Mutating a nanobody against a DndE family protein

The target is a DndE family protein from Methanomethylophilus alvi.

Target sequence: MIDTMSSKLKLSKVATQQVDALSKVLGLKRNIICRIALGMSVNLENPPNDEKDTSGQEFNQSTIVGVDEMILTALIANQYKCRIDPDKFFSTYVRLEIVRGLDLMYKIYMRINSPTEFMKEICKLA

Starting nanobody, numbered sequentially along the chain: EVQLVESGGGLVQPGGSLRLSCAASGYPISNAPMGWYRQAPGKGREFVAAIAPYGGTDYADSVKGRFTISRDNSKNTVYLQMNSLRAEDTAVYYCAAVIAGGGLQRYWGQGTQVTVSS

All structures and binding outcomes here are computed predictions, not assay results.

What does Y59F in the binder's CDR2 do?

Prediction: It underperforms the starting design in silico. Both residues hydrogen-bond to target Arg111 through the backbone, so the contacts do not explain the cost of losing the hydroxyl.

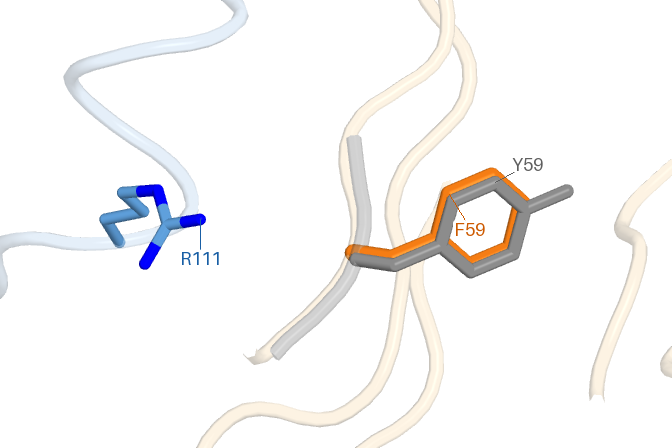
Y59F beside target Arg111, with the old side chain gray, the new one orange and the target blue. Dashes in these pictures mark polar contacts in a single prediction; the description keeps to bonds found in a majority of the models.

How does L104P in CDR3 fare?

Prediction: It is predicted to improve binding and becomes the parent for further mutations. Leu104 lay against target Ala21, Val25, Tyr106 and Tyr109, with a backbone hydrogen bond to Tyr109. The backbone of Pro104 bonds to target Lys24 instead, while binder Tyr27 and Asn31 reach target Gln17. The rigid proline may reshape the loop and reseat the nanobody.

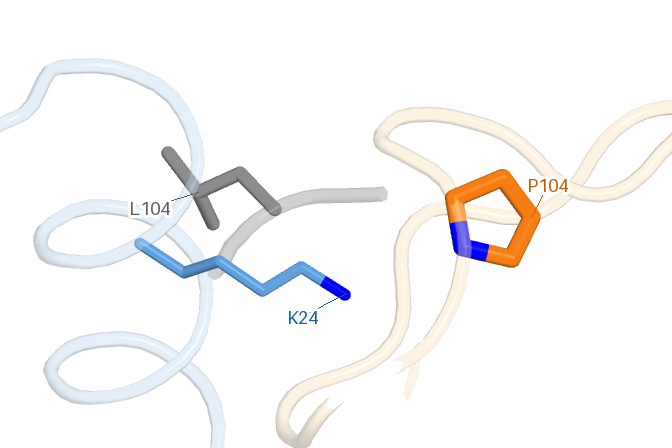
L104P with target Lys24, the old binder overlaid on the new pose.

What if CDR3 takes A100S?

Prediction: The variant is far less likely to bind, by the model. Ala100 rests against target Asp20 and Ala21, where a hydroxyl may be awkward, but no reliable structure emerges for the serine variant.

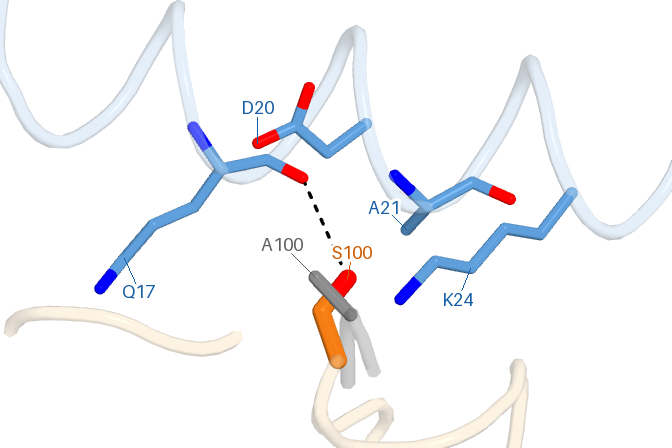
A100S near target Gln17, Asp20, Ala21 and Lys24.

What about a positive charge in CDR3, P104K?

Prediction: This is predicted to impair binding. Lys104 only grazes target Val25, and binder positions 99, 101 and 104 lose their backbone bonds to target Lys24. Added flexibility or repulsion between the lysines could be responsible.

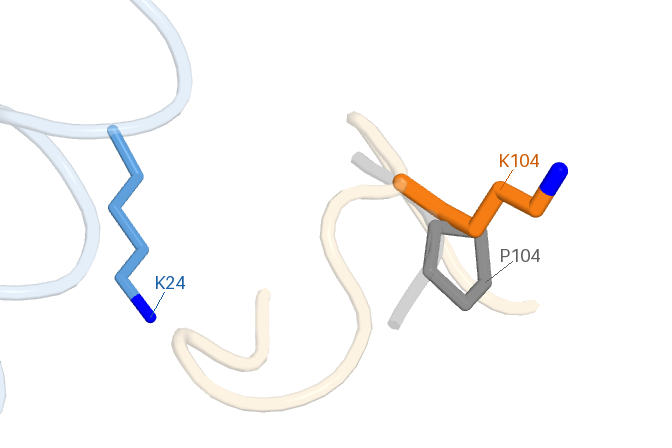
P104K beside target Lys24.

What happens with R106M in CDR3?

Prediction: It underperforms heavily in silico, and the model cannot place it with confidence. Arg106 touches target Met110 and hydrogen-bonds to the backbone of target Tyr109 and Ile112. Methionine's side chain cannot donate such bonds, a likely cause.

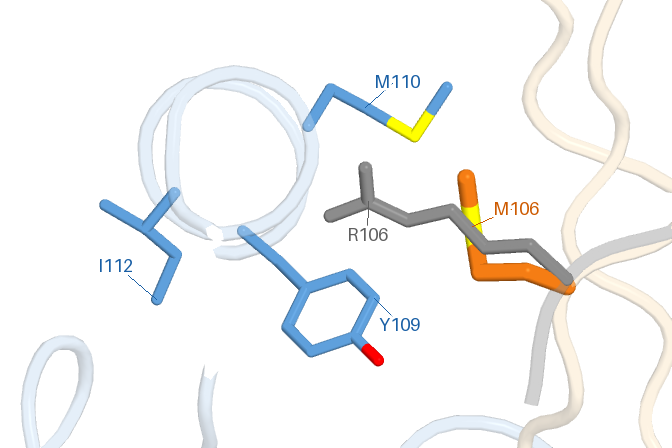
R106M overlaid on the parent's pose, with target Tyr109, Met110 and Ile112.

How does Y54G in CDR2 compare with the parent?

Prediction: By the model, it is much less likely to bind. Tyr54 hydrogen-bonds to target Ser12 and Asp103 and fits against target Val14, Ala15, Gln18, Glu51 and Val99. Glycine merely brushes Val14 and Asp103, and binder Ala52 and Pro53 also lose contacts, suggesting that the ring anchors this version of the loop.

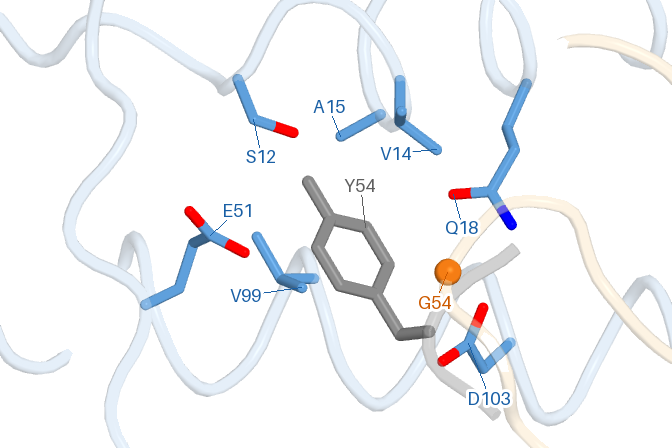
Y54G among target residues including Ser12, Val14, Glu51 and Asp103.

And an aliphatic side chain there, Y54L?

Prediction: Predicted binding is severely impaired, with no dependable pose. Leucine lacks both the flat ring and the hydroxyl for bonding to target Ser12, so hydrophobicity alone seems insufficient.

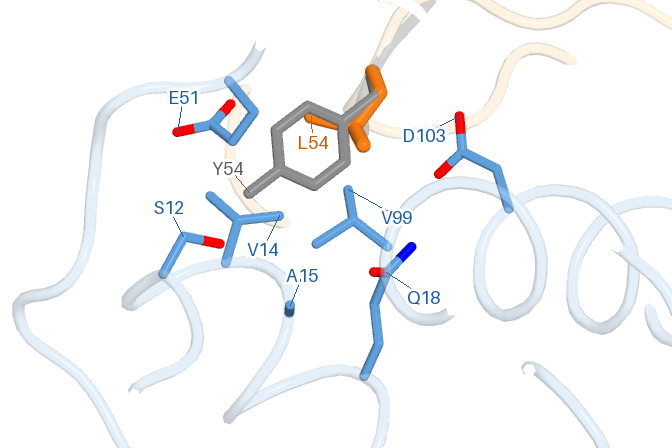
Y54L with target Ser12, Val14, Val99, Asp103 and their neighbours.

What comes of pairing P53V in CDR2 with A100S in CDR3?

Prediction: The pair outperforms the parent in silico, and both mutations are carried forward. Pro53 touched target Val14 and Gln18, whereas Val53 keeps Val14 and adds a backbone hydrogen bond to target Asp103, plausibly using the amide hydrogen that proline lacks. Binder residue 100 moves from target Asp20 and Ala21 to Gln17 and hydrogen-bonds to target Tyr106. Since A100S alone fares badly, serine appears to depend on Val53, which is not tested alone.

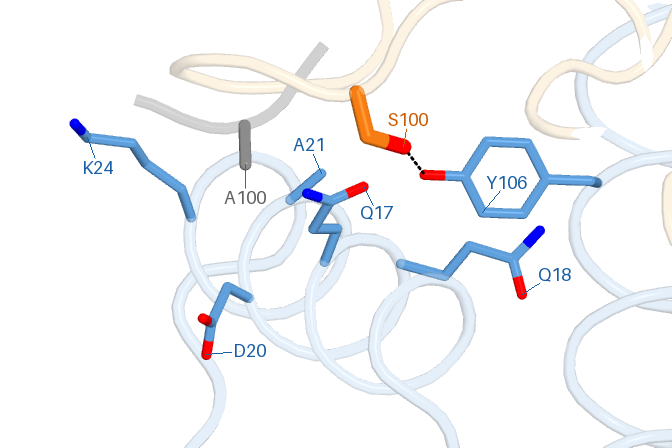
A100S with target residues including Gln17, Asp20, Ala21 and Tyr106.

Does G56S in CDR2 matter?

Prediction: Modelled binding is about the same, and the parent stays. Either residue only skims target Asp103 and Lys107. Binder Asp58 gains contact with that lysine, without evident benefit.

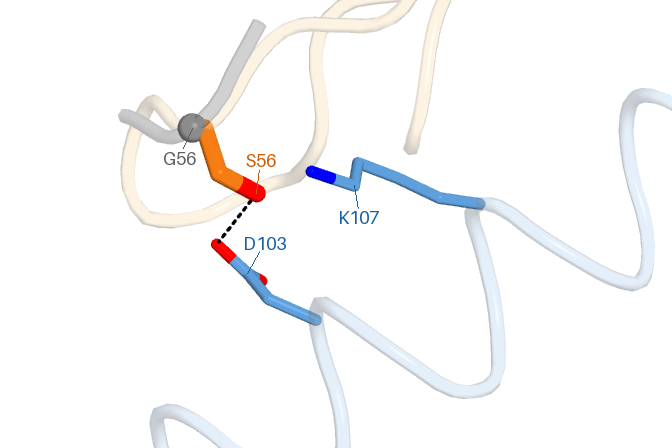
G56S near target Asp103 and Lys107.

What is the effect of G101V in CDR3?

Prediction: It roughly matches the parent in silico and is not kept. Gly101 hardly reaches target Ala21, and valine finds no lasting partner, so this side chain probably contributes little.

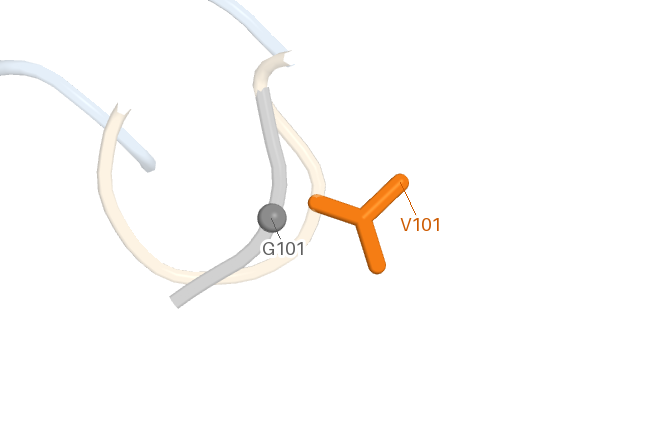
G101V, with no target residue close enough to draw.

How does the model judge Q105L in CDR3?

Prediction: It is predicted to impair binding greatly. Gln105 lightly touches target Tyr109, while leucine makes no stable contact, and binder Val53 loses target Val14. These small changes do not explain so large a drop.

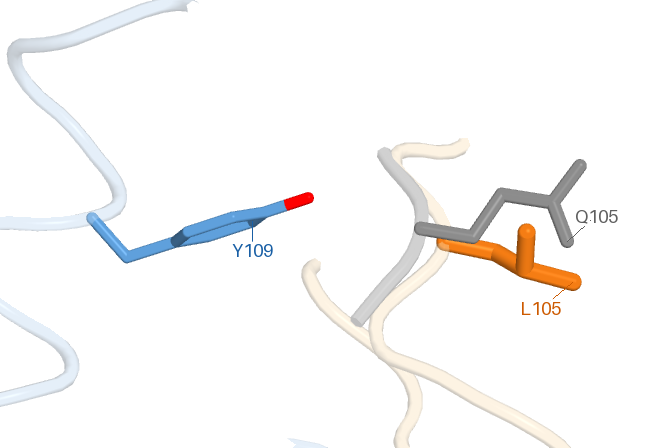
Q105L beside target Tyr109.

What does Y54V do in CDR2?

Prediction: The variant underperforms in silico. Val54 retains the packing and backbone bond with target Asp103 but gives up tyrosine's contacts with target Ser12, Glu51 and Val99. Its branched side chain may constrain the loop without replacing what the ring supplied.

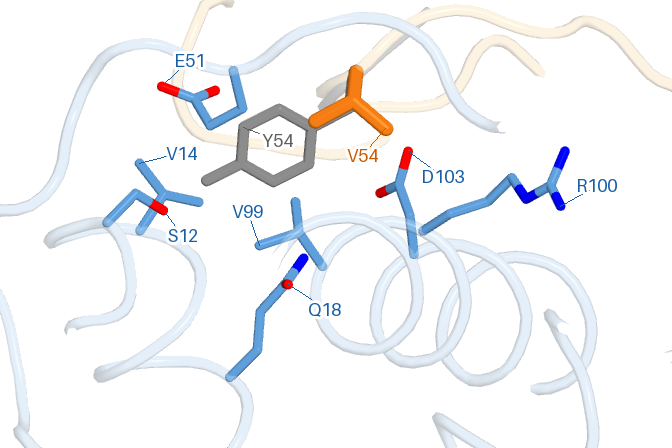
Y54V with target residues including Ser12, Glu51, Val99 and Asp103.

What if P33S in CDR1 accompanies S100G in CDR3?

Prediction: Binding becomes far less likely, by the model. Binder residue 33 trades target Tyr106 for Met110, and Gly100 loses serine's hydrogen bond to that tyrosine and most of its contact with target Gln17. Both mutations could loosen their loops, and neither can be singled out.

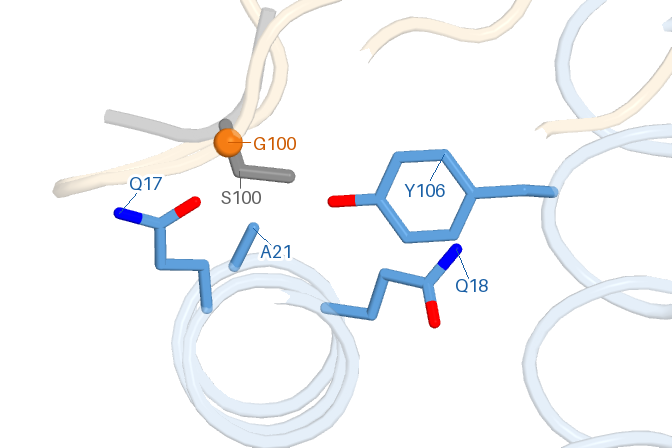
S100G near target Gln17, Gln18, Ala21 and Tyr106.

How do G102F and P104Q fare together in CDR3?

Prediction: They underperform by a wide margin in silico, leaving the pose uncertain. In this parent, Pro104 nestles against target Ala21, Val25, Tyr106 and Tyr109, while Gly102 just reaches target Lys24. Polar glutamine may suit that hydrophobic patch poorly, or phenylalanine may crowd the loop.

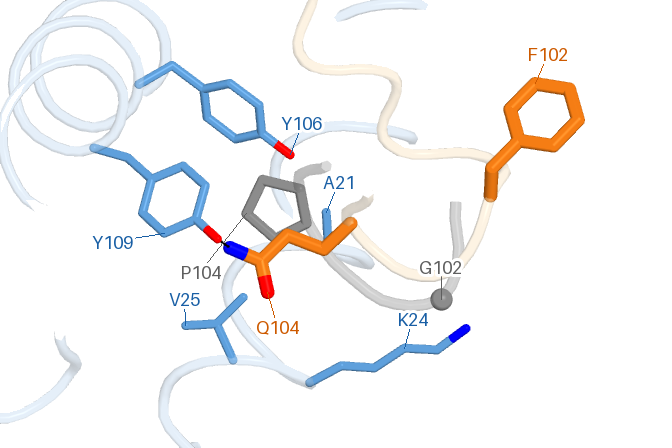
G102F and P104Q with target Ala21, Lys24, Val25, Tyr106 and Tyr109.

What follows from Y59K in CDR2?

Prediction: Computed binding is essentially unchanged, so Tyr59 stays. The backbone bond to target Arg111 persists. That bond needs no particular side chain, though this leaves unexplained why lysine is tolerated better than phenylalanine.

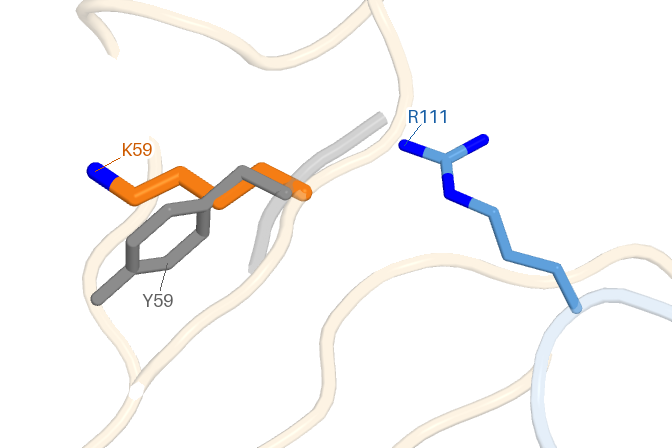
Y59K beside target Arg111.

What about Y54W in CDR2 combined with S100A in CDR3?

Prediction: The combination is predicted to impair binding sharply. Trp54 exchanges target Ser12 and Glu51 for Pro48 and Asn49, and Ala100 touches target Tyr106 without serine's hydrogen bond. Backbone bonds from binder Tyr59 to target Arg111 and binder Pro104 to target Tyr109 also vanish. Either mutation could be shifting the interface.

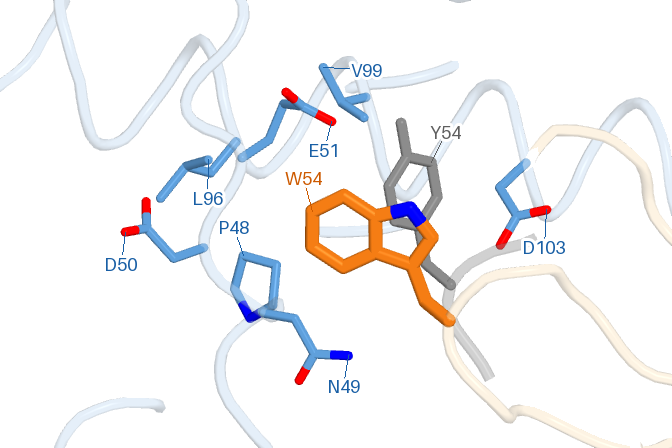
Y54W near target Pro48, Asn49, Val99 and Asp103, the old binder overlaid on the new pose.

How does R106G in CDR3 turn out?

Prediction: The model finds it much less likely to bind and gives no trustworthy pose. Glycine removes the side chain that bonds to the backbone of target Met110 and Ile112. Together with R106M, this suggests that arginine's hydrogen bonds anchor the interface.

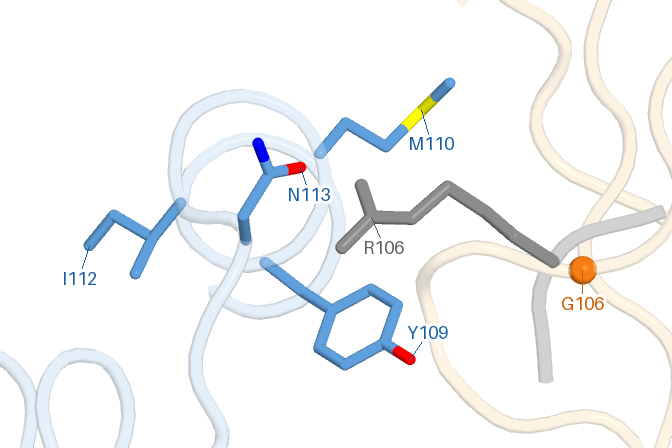
R106G overlaid on the parent's pose, with target Tyr109, Met110, Ile112 and Asn113.

What does Y54G do in the current parent?

Prediction: It outperforms the parent in silico and is kept. Gly54 gives up tyrosine's side-chain contacts but this time holds the backbone bond to target Asp103, although binder Val53 loses its own. Binder Asp58 replaces Ala52 against target Lys107. The earlier Y54G variant lacked P53V and A100S, so that pair seems to let the loop settle without the ring.

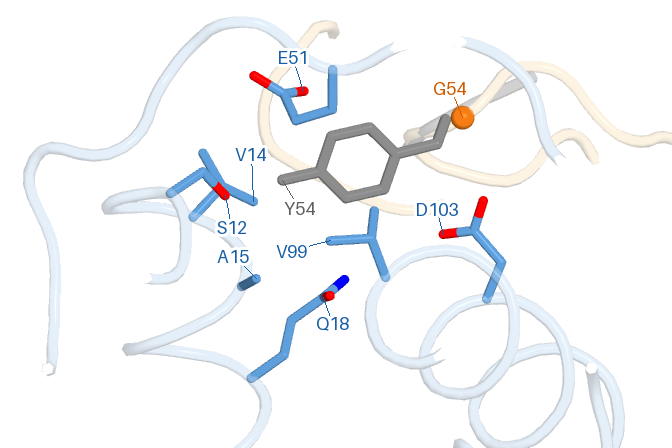
Y54G with target residues including Ser12, Glu51, Val99 and Asp103.

The best design overall carries P53V, Y54G, A100S and L104P. It far outperforms the starting nanobody in silico, and its interface is predicted with confidence.

Final sequence: EVQLVESGGGLVQPGGSLRLSCAASGYPISNAPMGWYRQAPGKGREFVAAIAVGGGTDYADSVKGRFTISRDNSKNTVYLQMNSLRAEDTAVYYCAAVISGGGPQRYWGQGTQVTVSS

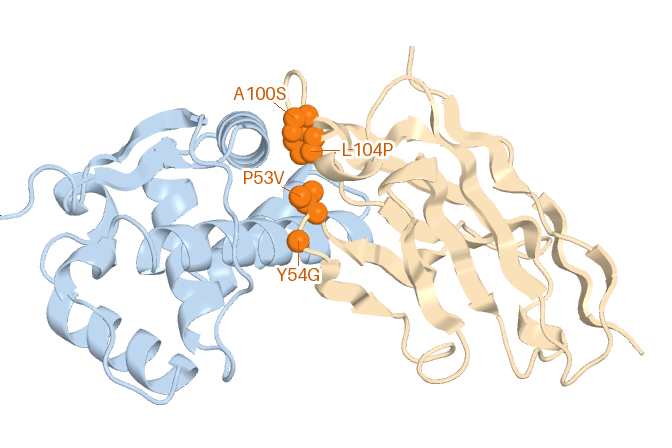
The final complex, with the target pale blue, the binder pale orange and side chains that differ from the start as orange spheres.

What does this target want from a binder?

The predictions favor arginine at binder position 106, donating hydrogen bonds to the backbone of target Tyr109, Met110 and Ile112. Aromatic and nonpolar binder residues Tyr37, Phe47, Ala50 and Val98 surround target Met110, and binder Asp58 forms a salt bridge with target Arg111, though no variant tests these binder positions.

They also favor proline at binder position 104, against the hydrophobic patch of target Ala21, Val25, Tyr106 and Tyr109, and the pairing of binder Val53 on target Val14 with binder Ser100 on target Gln17. With that pair present, glycine is preferred at binder position 54, its backbone bonded to target Asp103. Without the pair, tyrosine is preferred.

In the binder, the predictions argue against replacing Arg106, and against Lys104, Leu105, Phe59, or leucine or valine at 54 in the parents tested. The pairs P33S with S100G, G102F with P104Q, and Y54W with S100A are also disfavored. A mutation's predicted effect can reverse when the loops around it change.